Client: What chemical problem does this site pose? The target is a HicB-like antitoxin domain-containing protein from Desulfobacteria, and my design is a 72-residue minibinder.

Target: MQRNADDYAALPYRVEITAIAQEEGGGYLARLPQFGRLGILGDGETPEEALRELEAAKRERFAEYLAEERAIPEPET

Starting binder: MSEQERILDQLAELLDAGKSDEAIIRFARENPDVIDFDDLQSLAESGDLRSAVRSWIRVMRRILARARRRAR

Predicted structure:
């Protein structure tokens, strides 16, 4: 057993954070672009909260991958 | 309830009913102003569609709830 979900979540995937327009609710959206715009995301009132939510989403998704015995893509450079 | 919220509820119903990836993608195509279906096709091909859509609905509901609170 090489890596668990936490090990994968610690890998250096690129993160993008964007501001949500105030008329759409405000706040921030964080995502891993390697997994697509909707693949893995988190939101928050602040960038820090959005990143915390993204960390939770990463662990959840990577745990699902491992439970399904699917390969998790390594971070692209 | 806004149109956006109604569409999210309908999408959640499709997930809860265990509808196919094709049904989910078809629904997204019918609602292009609310759902960007391009990512959904790619997610279906990788086997990630249902998990991603579930998470997206959760995120969008939080964003919309925030918008409602700020509009009061």
């Amino acid at each position: 057993m090489q890596r668990n979900a936490d090990d994968y979540a610690a890998l250096p995937y690129r993160v993008e954070i964007t501001a949500i327009a105030q008329e759409e609710g405000g706040g921030y959206l964080a995502r891993l672009p390697q997994f697509g715009r909707l693949g893995i995301l988190g939101d928050g009132e602040t960038p820090e909260e959005a990143l915390r939510e993204l960390e939770a989403a990463k662990r959840e998704r990577f745990a699902e991958y491992l439970a399904e015995e699917r390969a998790i893509p390594e971070p692209e450079t | 309830m806004s149109e956006q919220e109604r569409i999210l509820d309908q999408l959640a119903e499709l997930l809860d009913a265990g509808k196919s990836d094709e049904a989910i993608i078809r629904f997204a195509r019918e609602n292009p102003d609310v759902i960007d279906f391009d990512d959904l096709q790619s997610l279906a091909e990788s086997g990630d569609l249902r998990s991603a859509v579930r998470s997206w609905i959760r995120v969008m509901r939080r964003i919309l709830a925030r918008a409602r609170r700020r509009a009061r």

Consultant: The site mixes many acidic side chains with hydrophobic residues, glycines and a few arginines, so a partner has to cover greasy surface without stranding polar groups. All structures and binding effects here are computed rather than measured, and may be mistaken.

Client: Each candidate mutates the parent, the best binder so far. What do Gly47Ala and Ile63Asn do?

Consultant: The candidate ranks far lower. In the parent, Gly47's backbone hydrogen-bonds to target Arg70, and Ile63 rests against target Ile20 and Asp43. The mutant cannot be placed reliably, so its contacts offer no explanation.

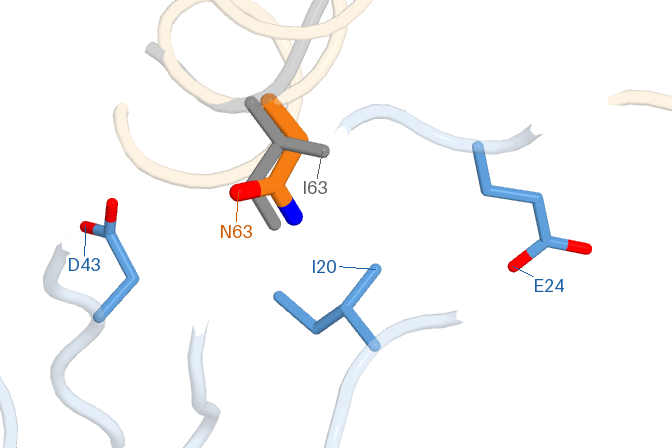
Ile63Asn, overlaid on the parent's pose near target Ile20, Glu24 and Asp43, with the old side chain gray, the new orange and target residues blue. Only one of the repeated predictions is pictured each time, with dashes for its possible hydrogen bonds; the discussion ignores those that don't recur across predictions.

Client: And Ser55Asn with Ala67Lys?

Consultant: This is predicted to bind much more tightly and becomes the parent. Ser55 has no steady partner, whereas Asn55 touches target Leu41 and hydrogen-bonds to its backbone. Ala67 only grazes target Glu24 and Gly25; Lys67 lies against both and bonds to the target's Glu23 backbone. Extra reach may help at either position.

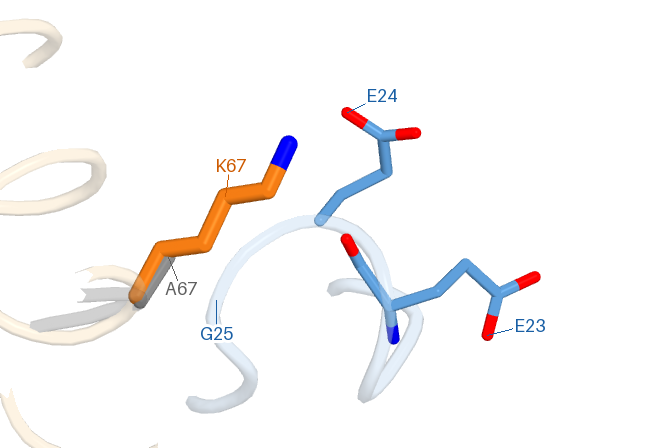
Ala67Lys beside target Glu23, Glu24 and Gly25.

Client: What about Arg66Lys and Arg70Tyr?

Consultant: The modelled interaction gets weaker. Binder position 66 switches its salt bridge from target Asp43 to Glu45, while binder Arg69 loses its own bridge to Glu45. Binder position 70 trades a hydrogen bond with the target's Gly25 backbone for one with Gln22. The replacements apparently fail to compensate.

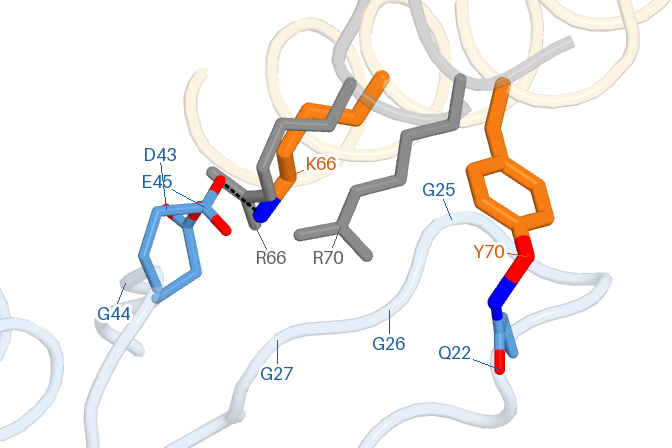
Arg66Lys and Arg70Tyr near target Gln22, Gly25, Asp43 and Glu45.

Client: Asp36Arg with Leu43Gln?

Consultant: That underperforms in silico. Reversing Asp36's charge removes its salt bridge to target Arg37. Gln43 bonds to the target's Phe35 backbone but gives up leucine's hydrophobic contact with target Leu38. Either loss could matter.

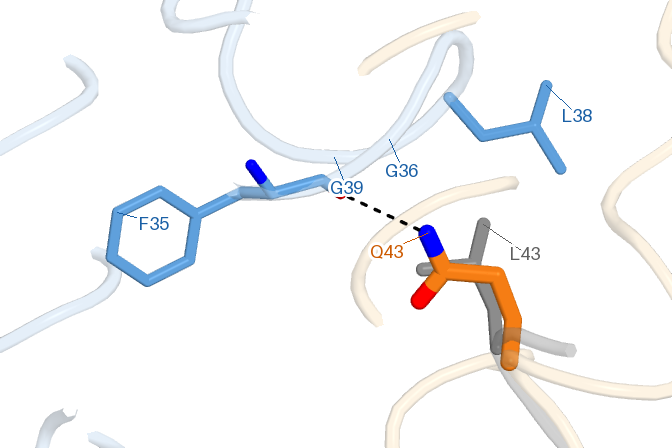
Leu43Gln beside target Phe35 and Leu38.

Client: How do Arg58Tyr and Val59Ala fare?

Consultant: They rank about level with the parent, which stays. Tyr58 forfeits a salt bridge to target Glu60, and Ala59 still touches target Asp43 but no longer Leu41. Neither lost contact seems essential.

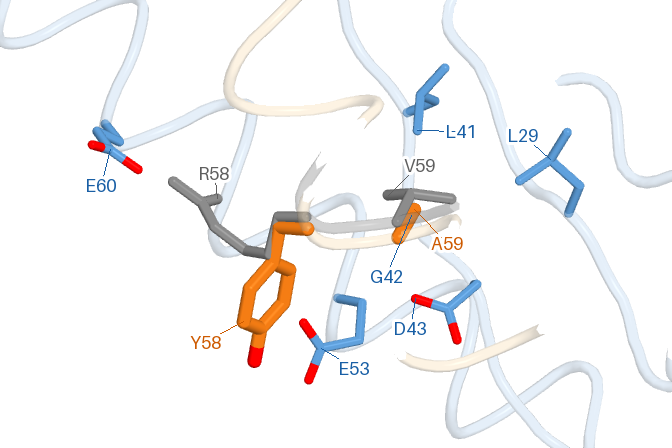
Arg58Tyr and Val59Ala near target Leu41, Asp43, Glu53 and Glu60.

Client: Asp48Tyr with Val59Arg?

Consultant: Predicted binding is much worse. Tyr48 touches more residues but lacks Asp48's hydrogen bond to target Tyr65 and salt bridge to target Arg70. Arg59 adds bridges to target Asp43 and Glu53, yet binder Trp56 leaves target Leu41. The added bulk may disturb the fit.

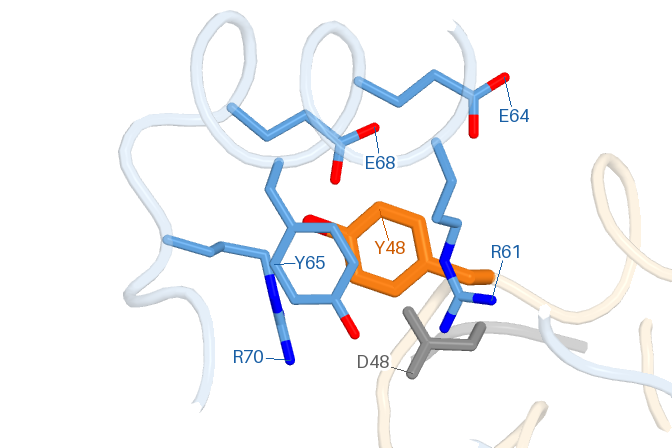
Asp48Tyr among target Arg61, Glu64, Tyr65 and Arg70.

Client: What happens with Asn55Ser and Arg61Lys?

Consultant: The candidate ranks far lower. Returning to serine loses the bond to the target's Leu41 backbone. Binder position 61 has no steady target contact as either residue, which suggests that losing Asn55 is the main cause.

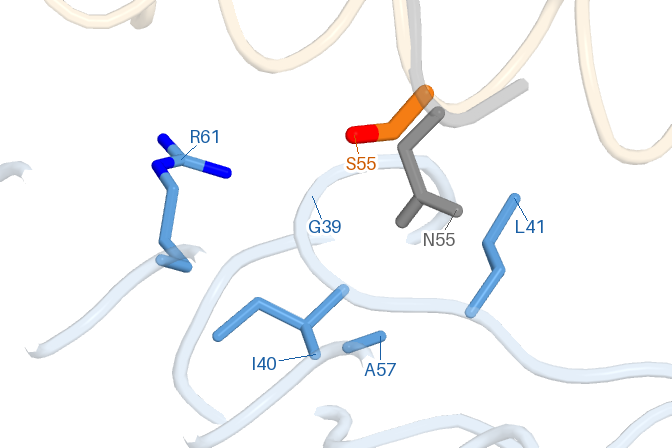
Asn55Ser near target Gly39, Ile40 and Leu41.

Client: Ser46Val and Ile63Arg?

Consultant: The design is predicted to bind much more weakly. Val46 keeps the backbone bond to target Arg70. Arg63 still touches target Ile20 but swaps Asp43 for Glu24, and binder Asp39 loses its bonds to the target backbone. A long, charged residue may fit poorly in isoleucine's place.

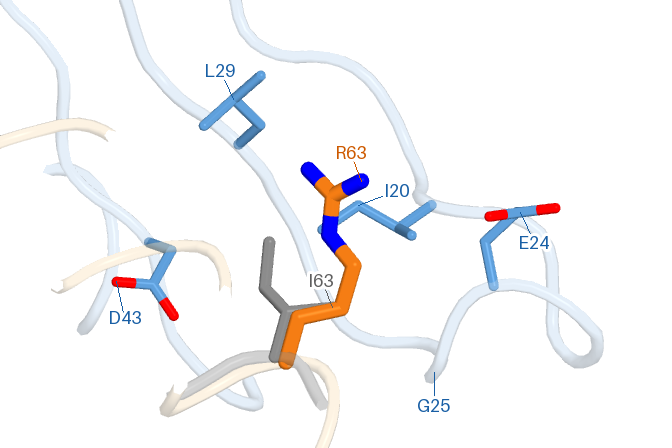
Ile63Arg beside target Ile20, Glu24 and Asp43.

Client: How about Leu43His with Ile63Val?

Consultant: The modelled interaction gets far weaker. His43 merely brushes leucine's partner, target Leu38, and the shorter Val63 reaches target Ile20 but no longer Asp43. Binder Trp56 also loses target Leu41, so looser packing is a plausible cause.

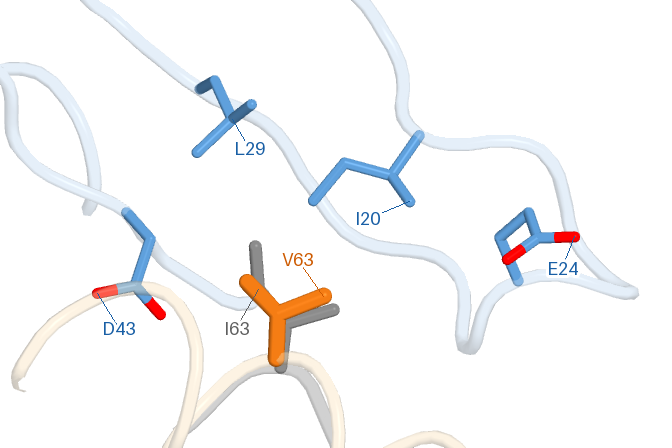
Ile63Val near target Ile20, Leu29 and Asp43.

Client: Ile63Leu and Lys67Glu?

Consultant: That pair ranks lower. Leu63 retains target Ile20 but loses Asp43. Glu67 drops the bond to the target's Glu23 backbone and brings negative charge toward an acidic stretch, which probably repels it.

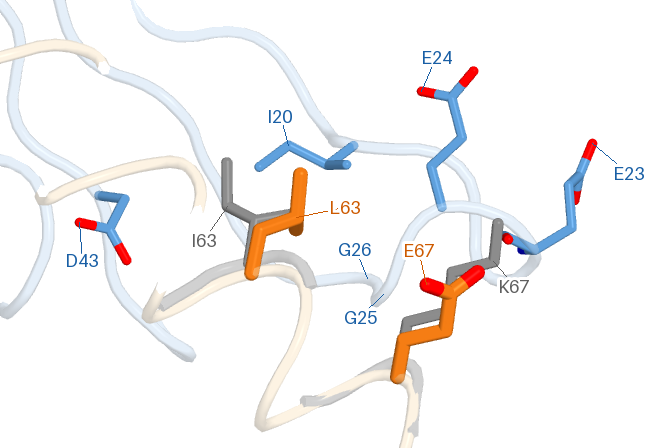
Ile63Leu and Lys67Glu near target Ile20, Glu23, Glu24 and Asp43.

Client: What do Leu40Ala and Val59Gln give?

Consultant: They underperform heavily in silico. Ala40 loses contact with target Leu38, Gln59 only skims target Leu29 and Leu41, and binder Asn55 shifts its bond from the target's Leu41 backbone to Gly39. Since alanine seems tolerated at 59, glutamine's size or polarity may be at fault, as may the loss of Leu40.

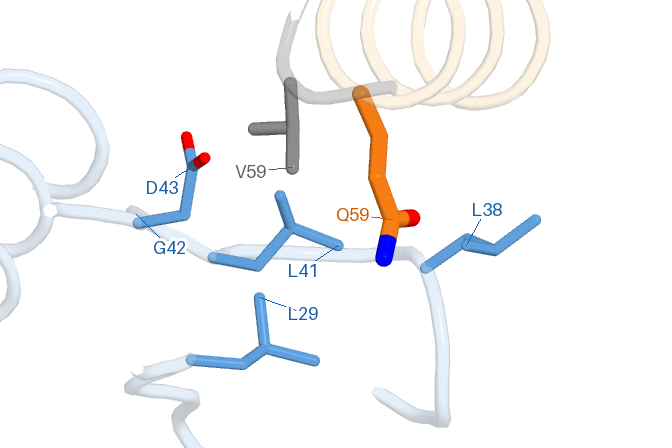
Val59Gln beside target Leu29, Leu41 and Asp43.

Client: Asp36Ala with Ser51Asp?

Consultant: This is predicted to bind far worse. Ala36 cannot form the salt bridge to target Arg37. Asp51 gains one with target Arg61, but replaces serine's hydrogen bond to target Glu64 with likely repulsion from that residue and nearby Glu68.

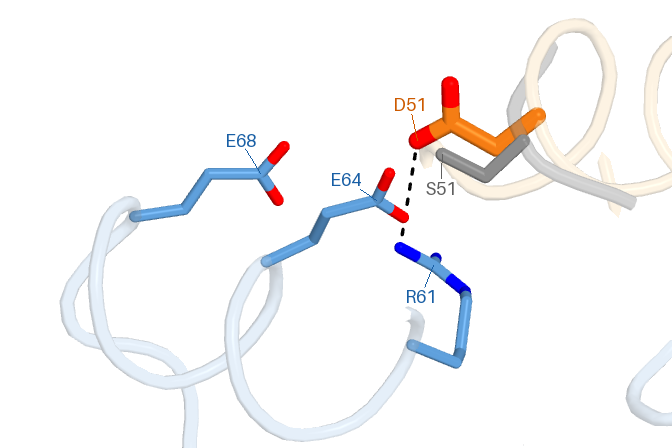
Ser51Asp among target Arg61, Glu64 and Glu68.

Client: And Asp48Trp with Lys67Gly?

Consultant: The ranking falls sharply. Trp48 lies against target Glu64, Tyr65 and Arg70 without aspartate's hydrogen bond or salt bridge, while Gly67 loses the bond to the target's Glu23 backbone. Aromatic surface seems a poor substitute for these polar links.

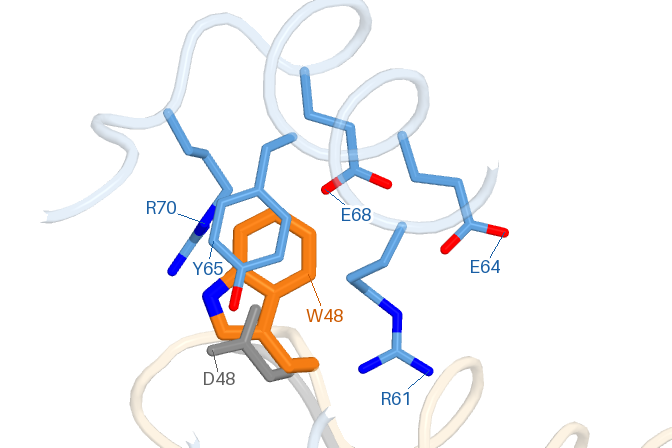
Asp48Trp beside target Glu64, Tyr65 and Arg70.

Client: Gln4Arg and Arg54Lys?

Consultant: Predicted binding is essentially unchanged, so the parent stays. Arg4 forms a new salt bridge to target Glu24, and Lys54 loses a marginal contact with target Glu64. An extra charge pair need not bring a gain.

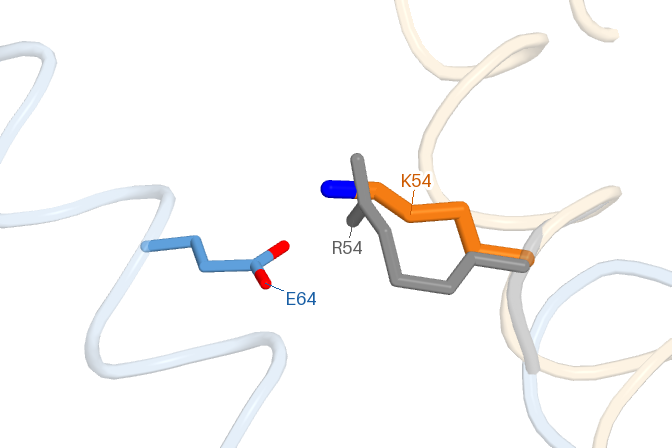
Arg54Lys near target Glu64.

Client: What about Asn55His with Arg70Thr?

Consultant: The candidate is predicted to bind more weakly. His55 preserves the bond to the target's Leu41 backbone and also touches target Ile40 and Arg61, but binder Ser51 loses contacts with target Arg61 and Glu64. Thr70 drops the bond to target Gly25. Crowding by the ring or that missing bond could be responsible.

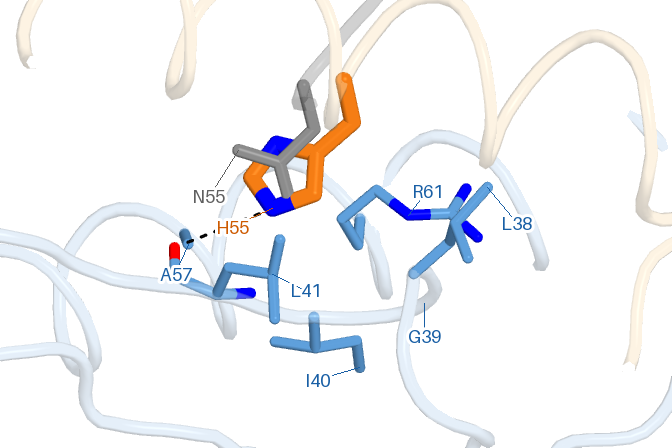
Asn55His beside target Ile40, Leu41 and Arg61.

Client: Leu43Tyr and Arg58Tyr?

Consultant: They perform about the same in silico and are not carried forward. Tyr43 keeps contact with target Leu38 and adds hydrogen bonds to that loop's backbone. Tyr58 exchanges the bridge to target Glu60 for a hydrogen bond to Glu53. Binder Asp48 loses target Tyr65, so gains and losses may cancel.

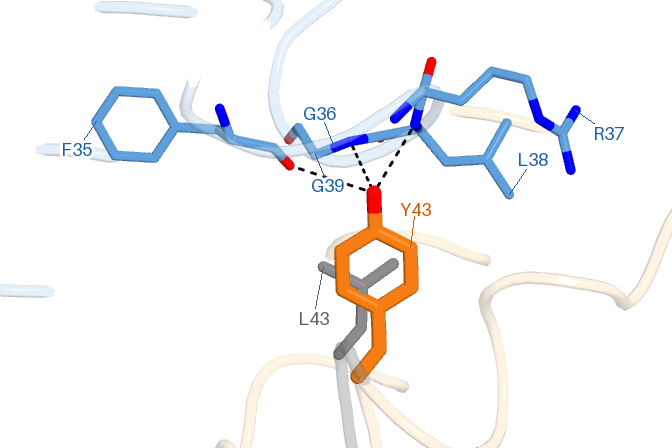
Leu43Tyr near target Phe35, Arg37, Leu38 and Gly39.

Client: Ala52Gln with Ile63Val?

Consultant: The modelled interaction is much weaker. Gln52 adds contact with target Leu38 and a bond to the backbone of Gly39, which alanine only touches. Val63 keeps isoleucine's partners. These local contacts don't explain the drop, though binder Asp39 and Asp48 lose hydrogen bonds elsewhere.

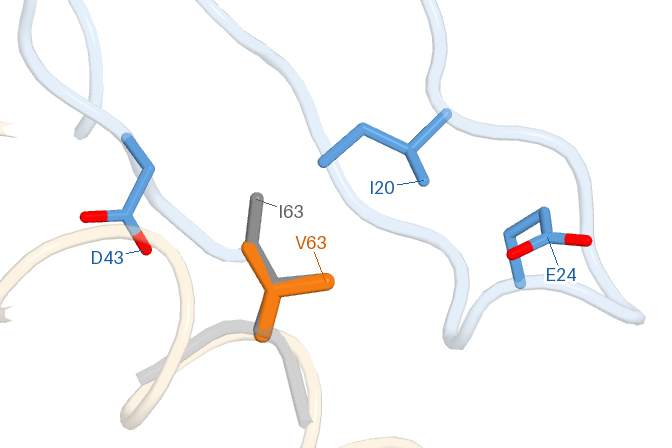
Ile63Val beside target Ile20, Glu24 and Asp43.

Client: How do Asp38Glu and Ser46Arg fare?

Consultant: The candidate ranks higher and becomes the parent. Binder position 38 has no steady target contact before or after, and Arg46 keeps serine's backbone bond to target Arg70. Binder Ile35 gains contact with target Leu38, while Asp36 and Asp39 on the binder lose polar links. The contacts leave the gain unexplained.

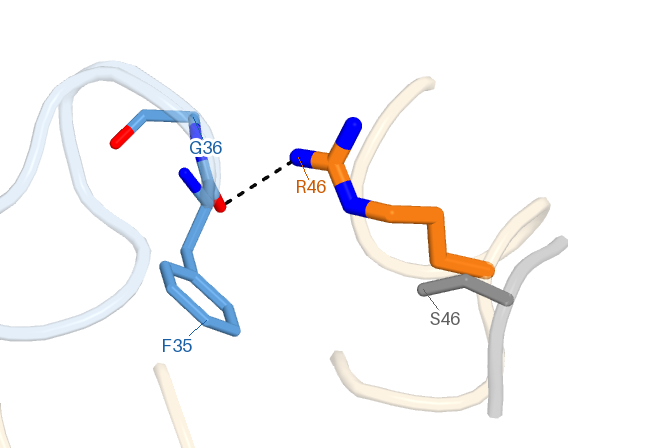
Ser46Arg near target Phe35 and Gly36.

Client: Which design is best overall?

Consultant: That one, which carries Asp38Glu, Ser46Arg, Ser55Asn and Ala67Lys and ranks far above the start.

Final binder: MSEQERILDQLAELLDAGKSDEAIIRFARENPDVIDFEDLQSLAERGDLRSAVRNWIRVMRRILARKRRRAR

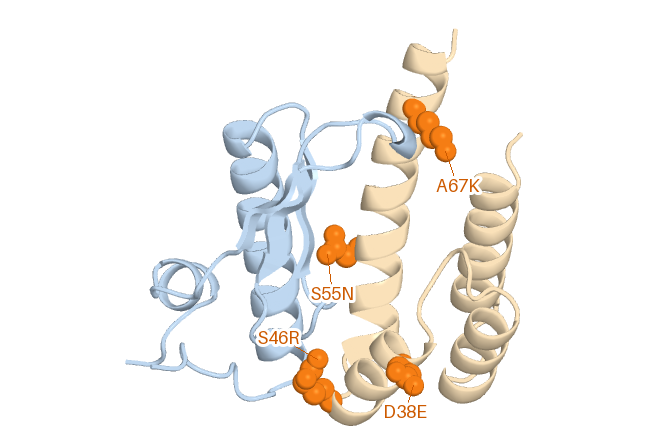
The final complex, with the target pale blue, the binder pale orange and side chains that differ from the start as orange spheres.

Client: So what does this target want from a binder?

Consultant: The mutations come in pairs, so single-position preferences are inferences. The predictions favor Asn55 bonding to the target's Leu41 backbone, Asp48 pairing with target Tyr65 and Arg70, and a small, neutral Ser51 beside target Glu64. They also favor hydrophobic cover: Leu40 and Leu43 on target Leu38, Trp56 on target Leu38 and Leu41, and Ile63 on target Ile20. Tyrosine at 43 and alanine at 59 appear tolerated.

Along the target's acidic surface, the best design keeps binder Arg62, Arg66, Lys67, Arg69 and Arg70, while positions 54 and 58 look more forgiving. The predictions disfavor aromatics at 48, acids at 51 or 67, long polar side chains at 59, and replacing Ile63, even with leucine or valine.